# Designing a nanobody against an alphaproteobacterial structural protein

The target was a structural protein from Alphaproteobacteria, or possibly one domain of it. The site was a mostly helical surface that mixed charged and hydrophobic side chains.

Target sequence: MTLGKLPPCVRNNNPGNIRKGRDTWLGEAPRQDGSPFVQFETPEMGCRAMAKVLLAYQRRYGLRTVRGIVSRWAPPSENPTESYVAHVAQSIGRGADEPIDIINDNGLLARLMQAMAKFEGDHDSYFTEAHFARGVYLAHNKGE

Starting nanobody (VHH, 112 residues): EVQLVESGGGLVQAGGSLRLSCVASGITLSTRAMAWYRQPPGNERDWVATIYRGSTIYADSVKGRFTVSRDNAKNTLYLQMNSLEPEDTATYYCWDYWNGIWGQGTLVTVSS

Co-folded model of the target and the binder:
């Protein structure tokens, strides 16, 4: 952590700890410090990016369980994936292998994202329910 | 039928205060992700604030001056606007994120 005691996800406005790729995200802030993580201009834009990725998991890859979603988000080769799955499943009140539909249930998606952000380091809930709700809205309504 | 009806707008001098109301019918506000937007004359609608469950967030331009609240018994969303500036002049709308319903809006004019 380079800015006092704030976790990296909070400091970067990046509740999912999304890593830099080839493409630039809408709302991505310039970053020249060599960090592998995207920095967003606002919490809402980081929440939007997280929602976009998760929605694509169901839309493109048919991932419809907490285990499926989390295992793709945080593969076991680099992450404590089973602990992550258990945390998220318990947090949203669903079985790890229970079918879910995040495309058609915005409240569920917002709760899923919040559980994931807490695991990613947002233990004090700097990203609030309103941040996730606005992020989910923006993810569905880009270019209205 | 779902309806959102904004009220409480008017003419106010800079530094003044207004409280806007949004009365909902056909939905229960406490279950919704709700927002306030505003449309300045000749401009696009701008996000002002969001309330969902137990939390609120605000656009930087209104932080510390505006407060969103909800009265569940009256099914009414409020926007308390303090320290008003001429740049706050706009038609103000409430919005249900999950249902996508706009109200008719209420005009706020802040004079210098």
């Amino acid at each position: 952590m380079t800015l006092g005691k704030l976790p990296p996800c909070v400091r970067n406005n990046n509740p999912g700890n999304i890593r830099k790729g080839r493409d630039t995200w809408l709302g991505e802030a310039p970053r020249q410090d060599g960090s592998p993580f995207v920095q967003f201009e606002t919490p809402e834009m980081g929440c939007r990016a997280m929602a976009k990725v998760l929605l694509a998991y169901q839309r493109r890859y048919g991932l419809r369980t907490v285990r499926g979603i989390v295992s793709r988000w945080a593969p076991p080769s680099e992450n404590p994936t089973e602990s992550y799955v258990a945390h998220v499943a318990q947090s949203i009140g669903r079985g790890a292998d229970e079918p879910i539909d995040i495309i058609n249930d915005n409240g569920l998606l917002a709760r899923l994202m919040q559980a994931m952000a807490k695991f990613e380091g947002d233990h004090d809930s700097y990203f609030t329910e309103a941040h996730f709700a606005r992020g989910v809205y923006l993810a569905h309504n880009k270019g209205e | 039928e779902v309806q959102l009806v904004e009220s409480g707008g008017g003419l106010v001098q800079a530094g003044g205060s207004l409280r806007l109301s949004c009365v909902a019918s056909g939905i229960t506000l406490s279950t919704r992700a709700m927002a306030w937007y505003r449309q300045p004359p000749g401009n696009e609608r701008d996000w002002v604030a969001t309330i969902y469950r137990g939390s609120t967030i605000y656009a930087d331009s209104v932080k510390g001056r505006f407060t969103v609240s909800r009265d569940n018994a009256k099914n009414t969303l409020y926007l308390q606007m303090n320290s008003l500036e001429p740049e706050d002049t706009a038609t103000y709308y409430c919005w249900d994120y999950w249902n996508g319903i706009w109200g008719q809006g209420t005009l706020v004019t802040v004079s210098s």

Numbering runs sequentially along each chain and follows no antibody scheme. All structures and effects were computed, and none was measured experimentally.

Initially, the binder's CDR2 lay against target E44, T128 to H131, A133 and R134, while CDR3 met target N106, A133, R134, V136 and Y137. From the framework, Y37 hydrogen-bonded to target R134 and W47 rested against it. Each trial altered the working design, meaning the best one so far.

## Trial 1: R53K and Y97V

In the binder's CDR2, R53 formed a salt bridge with target E129. In CDR3, Y97 touched target A133, R134 and Y137 and hydrogen-bonded to R134. Predicted binding by the R53K/Y97V variant surpassed that of the starting design, and both swaps were kept.

K53 still touched E129, without the salt bridge, and V97 met only Y137. Binder S55 replaced G54 as a hydrogen-bond partner of E129, while binder W98 reached target G107 and bonded to the backbone of A133. The smaller valine may have let W98 settle closer, though neither swap was tested alone.

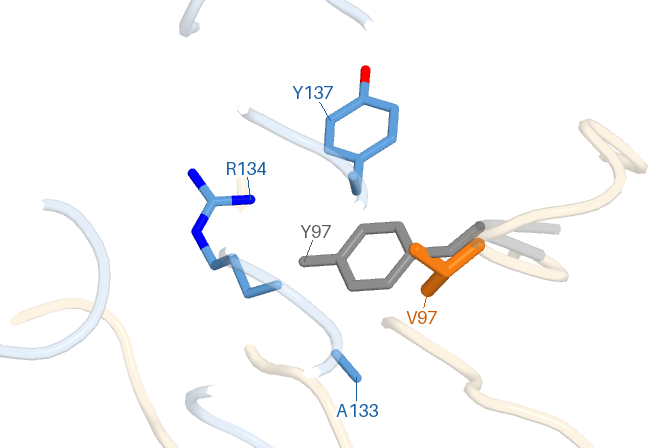
Y97V, with the old side chain in gray, the new one in orange and target A133, R134 and Y137 in blue. Each close-up shows one of several predicted models, with close polar atoms joined by dashes; a bond that most other predictions lack is treated as absent in the text.

## Trial 2: I57L and W95L

Binder I57 in CDR2 lay against target A130, H131 and R134, and W95 in CDR3 against target Y137. In the model, the I57L/W95L variant looked like a better binder than the working design, and it took over that role.

Both leucines retained those contacts, and L57 added target E44. Binder W98 traded its hydrogen bond to target A133 for one from its own backbone to N106, while binder S55 lost bonds to target T128 and E129. Leucine perhaps fitted more easily at one or both positions while keeping them hydrophobic.

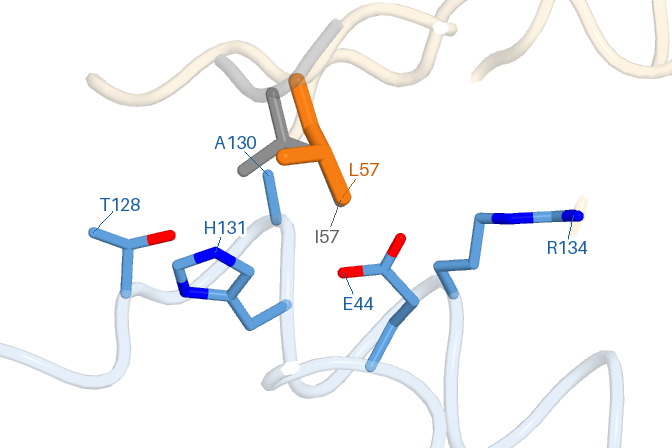
I57L beside target E44, A130, H131 and R134.

## Trial 3: T56I and L57F

Binder T56 only grazed target A130, whereas L57 touched E44, A130, H131 and R134. In terms of predicted binding, T56I/L57F was a large step backward from the working design and was dropped.

The variant could not be placed reliably on the target. A rigid phenyl ring may have been too bulky for the leucine's space, although T56I could also have contributed.

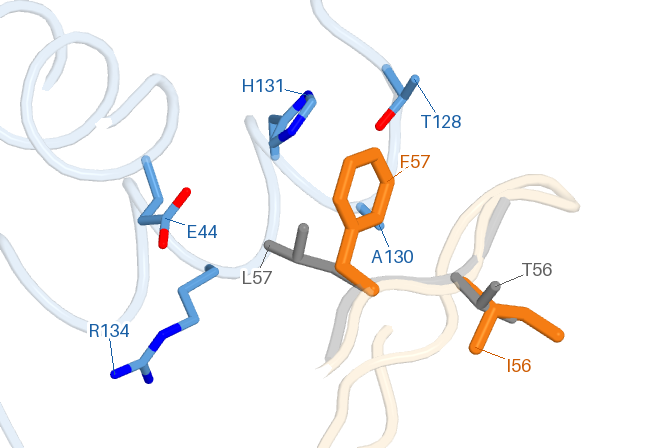
L57F and T56I laid onto the earlier design's pose, near target A130, H131 and R134.

## Trial 4: R32H and G100F

Neither R32 in the binder's CDR1 nor G100 in its CDR3 touched the target consistently. The R32H/G100F variant was predicted to be a stronger binder than the working design, and both swaps were carried forward.

F100 lay against target Y137 and H140, and binder Y37 now also reached Y137. H32 still had no lasting contact. The gain probably came from adding a ring beside the target's aromatic side chains where glycine offered nothing, but the two swaps were not separated.

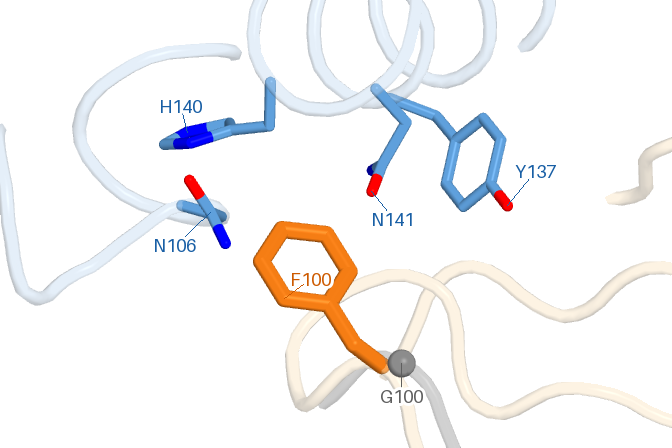
G100F with target N106, Y137, H140 and N141.

## Trial 5: L57Y and W98N

Binder L57 now touched target H131 and R134. W98 spread across target N106, G107, A110, A133 and V136, with its backbone bonded to N106. Computed binding by the L57Y/W98N variant trailed far behind that of the working design, which stayed in place.

No dependable arrangement of the complex emerged. Small, polar asparagine probably could not cover the largely nonpolar patch under the tryptophan, and tyrosine may have crowded position 57.

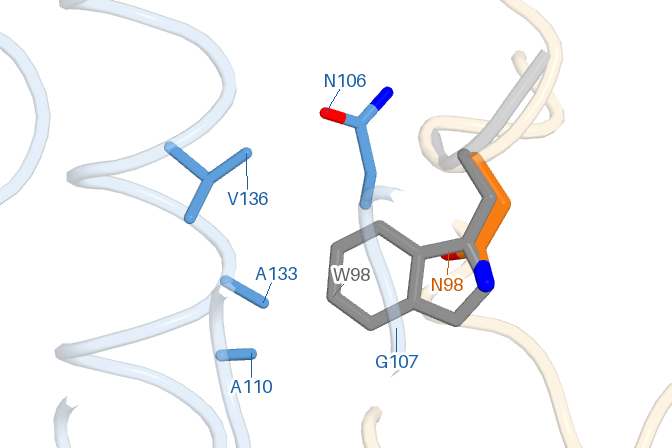
W98N overlaid on the earlier design's pose, with target N106, G107, A110, A133 and V136.

## Trial 6: K53L and S55V

Binder K53 touched target E129, and S55 hydrogen-bonded to the backbone of target E129 and A130. As modelled, the K53L/S55V variant looked like neither a better nor a worse binder than the working design, so it was not adopted.

L53 stayed against E129. V55, lacking a hydroxyl, leaned on target T128 and E129 instead, and binder L57 lost target R134. The positive charge at 53 seemed dispensable, and the valine's contacts may have offset the missing bonds.

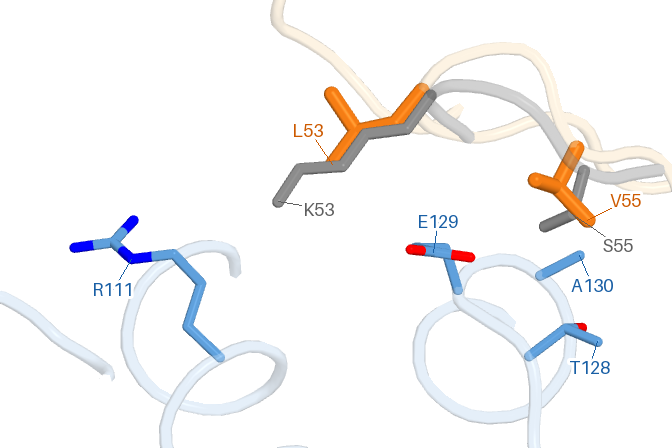
S55V and K53L near target T128, E129 and A130.

## Trial 7: Y52R and F100V

Y52 in the binder's CDR2 rested on target E129 and A133, and F100 on target Y137 and H140. For computed binding, Y52R/F100V was a major step backward from the working design, and neither swap was kept.

The binder's position was too uncertain to assign contacts. Arginine might have paired with E129, but its long, charged side chain may have fitted poorly beside A133. Valine may also have been too short to replace the ring at 100.

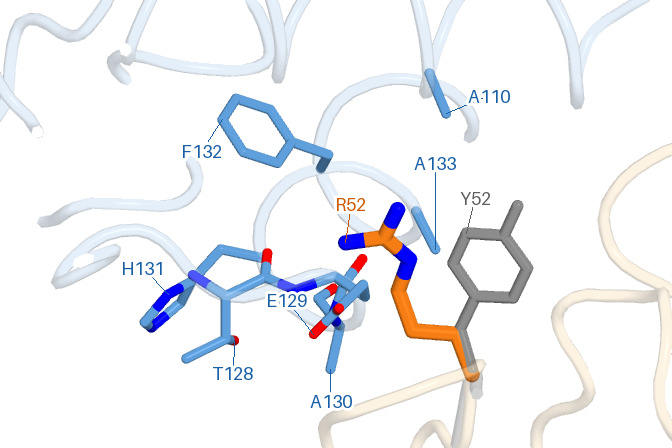
Y52R laid onto the earlier design's pose, among target E129, A130 and A133.

## Trial 8: V97K and F100L

Binder V97 and F100 both touched target Y137, and F100 also reached H140. The V97K/F100L variant was predicted to be a much weaker binder than the working design and was discarded.

K97 still met Y137 but brought a positive charge close to target R134. L100 touched only Y137, binder W98 lost its bond to target N106, and binder T50 picked up target A130. Repulsion between lysine and arginine was a plausible cause, perhaps compounded by the lost contacts.

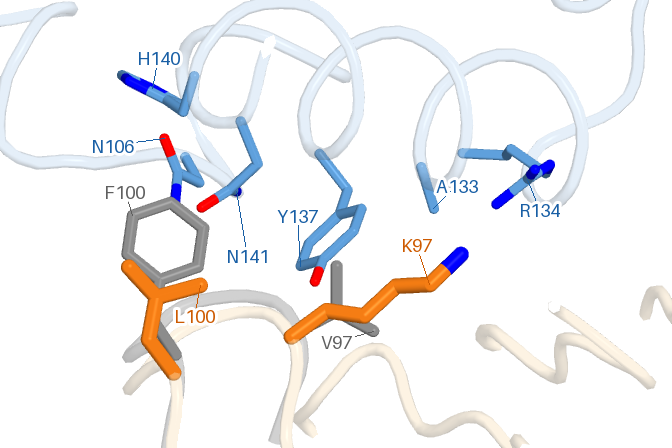
V97K and F100L with target R134, Y137 and H140.

## Trial 9: Y52N and F100L

Binder Y52 sat against target E129 and A133, and F100 against target Y137 and H140. Predicted binding by the Y52N/F100L variant resembled that of the working design, which was retained.

Both new residues kept those partners, and N52 added a hydrogen bond to the backbone of E129. Binder T50 and W102 gained target A130 and Y137 respectively, while binder V97 lost Y137 and W98 lost V136. Leucine thus seemed tolerable at 100, pointing to V97K as the likelier problem in trial 8.

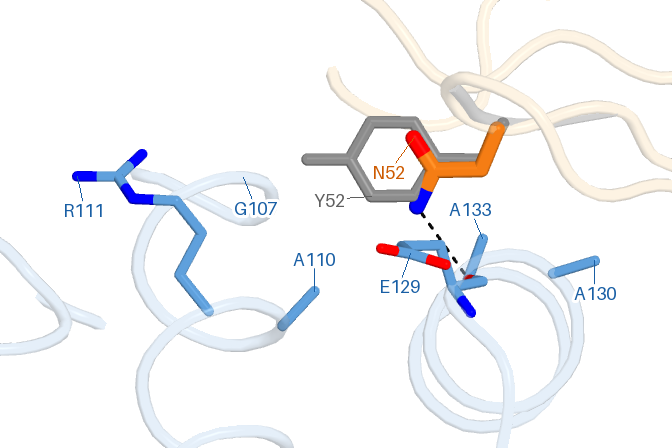
Y52N beside target E129, A130 and A133.

## Trial 10: T56D and L57K

Binder T56 made only glancing contact with target A130, while L57 lay against H131 and R134. In the model, the T56D/L57K variant looked like a far worse binder than the working design and was set aside.

The prediction did not settle on a trustworthy complex. Lysine at 57 would probably have put a positive charge beside R134, and aspartate at 56 may have carried its own cost.

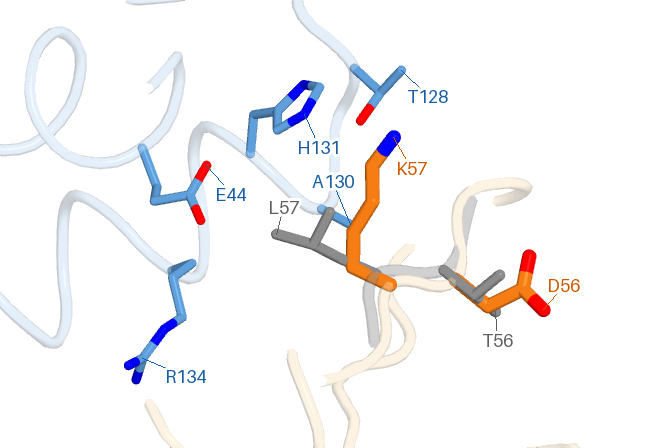
L57K and T56D overlaid on the earlier design's pose, near target E44, A130, H131 and R134.

## Trial 11: Y52F and L57E

The ring of binder Y52 touched target E129 and A133, and L57 touched target H131 and R134. In terms of expected binding, Y52F/L57E was a step backward from the working design and was not kept.

F52 preserved the tyrosine's contacts, and binder T50 reached target A130. E57 hydrogen-bonded to target T128 and H131 and touched A130 and H131, but formed no salt bridge with R134. The new bonds may not have repaid the cost of partly removing a carboxylate from water.

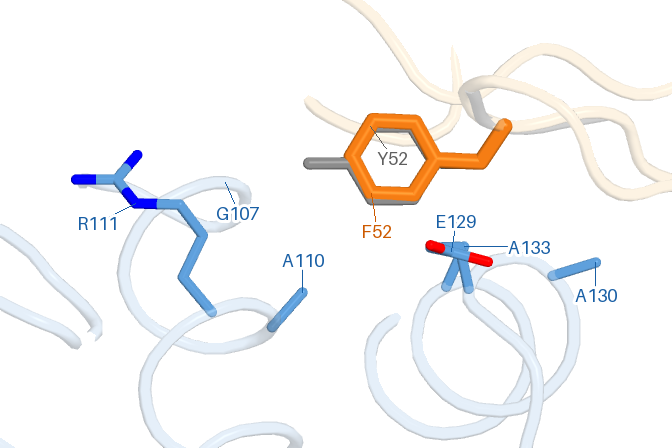
Y52F with target E129, A130 and A133.

## Trial 12: Y52L and L57F

Within the binder's CDR2, Y52 met target E129 and A133, and L57 met H131 and R134. The Y52L/L57F variant was computed to be a far weaker binder than the working design, which stood unchanged.

No reliable binding geometry was found. Phenylalanine at 57 had now fared badly alongside two different swaps, strengthening the inference that a ring did not fit there.

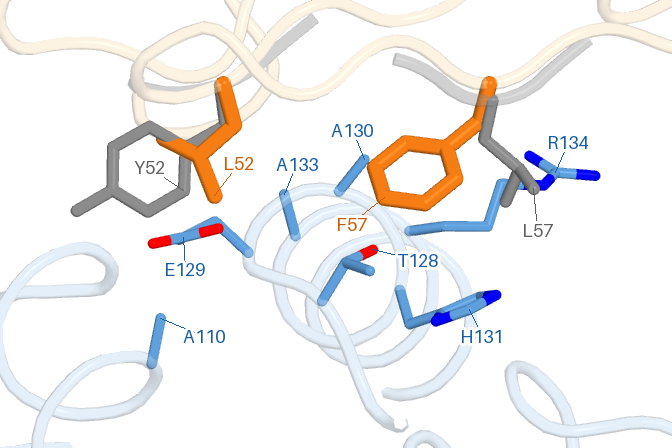
L57F and Y52L laid onto the earlier design's pose, with target E129, H131, A133 and R134.

## Trial 13: Y52V and L95G

Binder Y52 contacted target E129 and A133, and L95 contacted target Y137. Modelled binding by the Y52V/L95G variant trailed that of the working design, and it was dropped.

V52 reached only E129, and G95 made no consistent contact. Binder W98 lost target A110 and V136, S55 exchanged its bond to the E129 backbone for one to target T128, and L57 gained A130. Shrinking both side chains probably thinned the hydrophobic contact, and glycine may have loosened CDR3.

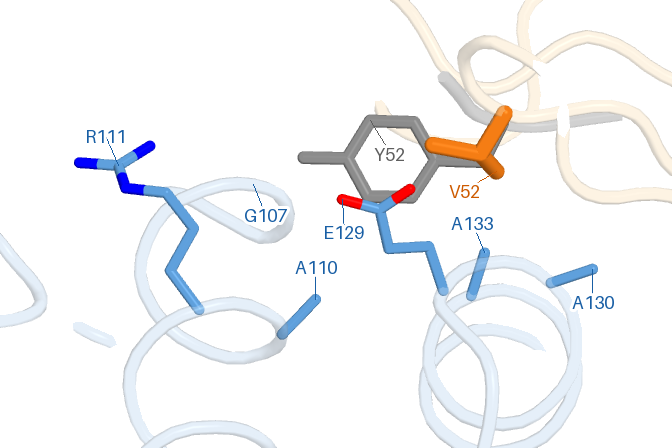
Y52V near target A110, E129 and A133.

## Trial 14: L57N and V97T

Binder L57 rested against target H131 and R134, and V97 against target Y137. In the prediction, the L57N/V97T variant looked like a much worse binder than the working design and was not adopted.

N57 hydrogen-bonded to target E44 but gave up the leucine's contacts. T97 still touched Y137, whereas binder Y37 no longer did. Binder S55 again moved a bond from target E129 to T128, and T50 gained A130. Since both swaps roughly preserved size, added polarity was the likelier cause.

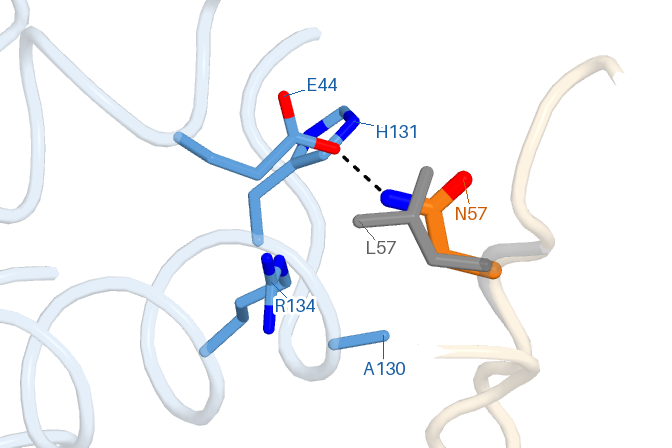
L57N beside target E44, A130, H131 and R134.

## Trial 15: L57Y and W98V

Binder L57 touched target H131 and R134, while W98 covered target N106, G107, A110, A133 and V136. For predicted binding, L57Y/W98V was a large step backward from the working design and was discarded.

The model left the binder's placement unresolved. Valine is hydrophobic but probably too small to stand in for tryptophan. However, both swaps of W98 came with L57Y, so the cost of losing the tryptophan was not isolated.

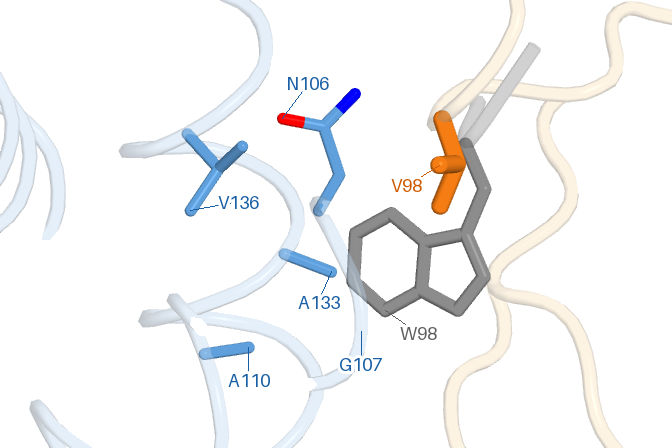
W98V overlaid on the earlier design's pose, among target N106, G107, A110, A133 and V136.

## Trial 16: A33K and S55D

A33 in the binder's CDR1 just brushed target A133, and S55 bonded to the backbone of target E129 and A130. The A33K/S55D variant was predicted to be a much weaker binder than the working design, and neither swap was retained.

There was no credible complex from which to read a cause. Aspartate may have been repelled by E129, or lysine may have lacked room at 33.

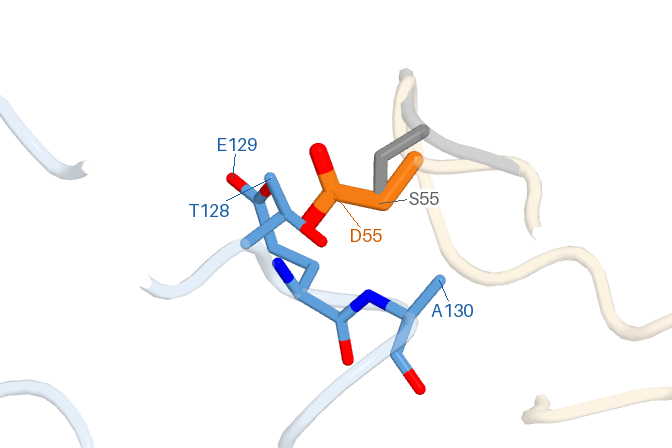
S55D laid onto the earlier design's pose, near target T128, E129 and A130.

## Trial 17: S55T and L57M

Binder S55 hydrogen-bonded to the target backbone at E129 and A130, and L57 touched target H131 and R134. Computed binding by the S55T/L57M variant resembled that of the working design, which stayed as it was.

T55 kept the backbone bonds, bonded further to E129 and touched target T128. M57 met target E44, A130, H131 and R134. The swaps apparently preserved suitable chemistry, a hydroxyl and a flexible hydrophobic chain, although the extra contacts brought no clear gain.

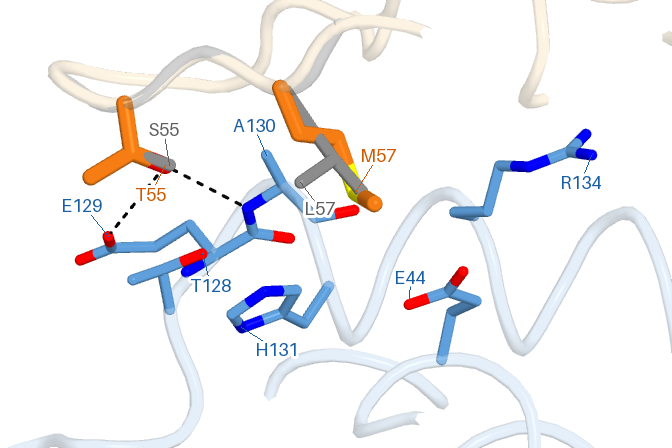
L57M and S55T with target E44, T128, E129, A130, H131 and R134.

## Trial 18: Y52S and S55N

Binder Y52 lay against target E129 and A133, and S55 bonded to the backbone of E129 and A130. As modelled, the Y52S/S55N variant looked like neither a better nor a worse binder than the working design and was not taken up.

S52 hydrogen-bonded to E129 and also touched A130, while N55 met only target T128. Binder K53 formed a salt bridge with E129, L57 traded target R134 for A130, V97 traded target Y137 for a backbone bond to N106, and W98 lost target V136. The polar gains may have balanced the losses.

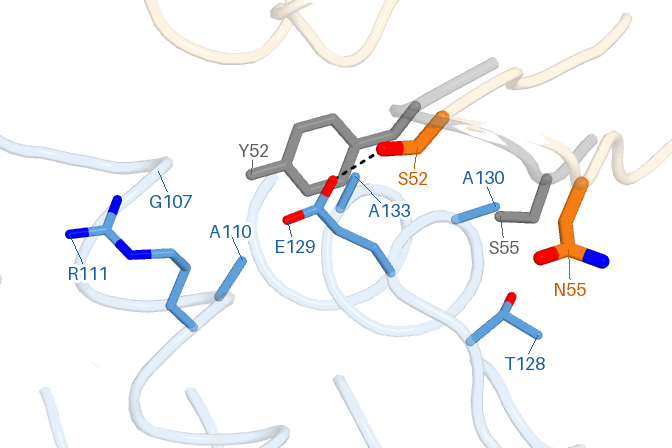
Y52S and S55N beside target T128, E129, A130 and A133.

## The design with R32H, R53K, I57L, W95L, Y97V and G100F

The best design overall came from trial 4 and combined the swaps of trials 1, 2 and 4. It was predicted to bind far better than the starting nanobody, with a confidently modelled interface.

Final sequence: EVQLVESGGGLVQAGGSLRLSCVASGITLSTHAMAWYRQPPGNERDWVATIYKGSTLYADSVKGRFTVSRDNAKNTLYLQMNSLEPEDTATYYCLDVWNFIWGQGTLVTVSS

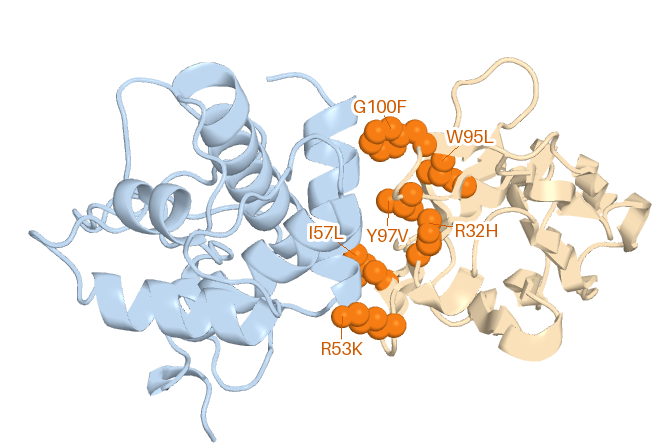
The whole final complex, with the target in pale blue, the binder in pale orange and side chains that differ from the start as orange spheres.

## What this target wanted from a binder

The predictions favored hydrophobic side chains around target Y137: leucine at binder position 95, valine at 97 and phenylalanine, or possibly leucine, at 100. The best design also kept the broad ring of W98 over the patch around target A110 and V136, and framework Y37 and W47 against target R134.

In CDR2, they favored leucine or methionine at 57, against target H131 and R134. Facing target E129 there was more latitude: variants with asparagine or serine at 52, leucine at 53, or threonine, valine or asparagine at 55 held level.

The predictions argued against aromatic, charged or polar residues at binder position 57, positive charge near target R134, and small side chains at 98. Glycine at 95, threonine at 97, arginine at 52, lysine at 33 and aspartate at 55 were also suspect. Because every trial paired two swaps, these preferences for single positions remained inferences.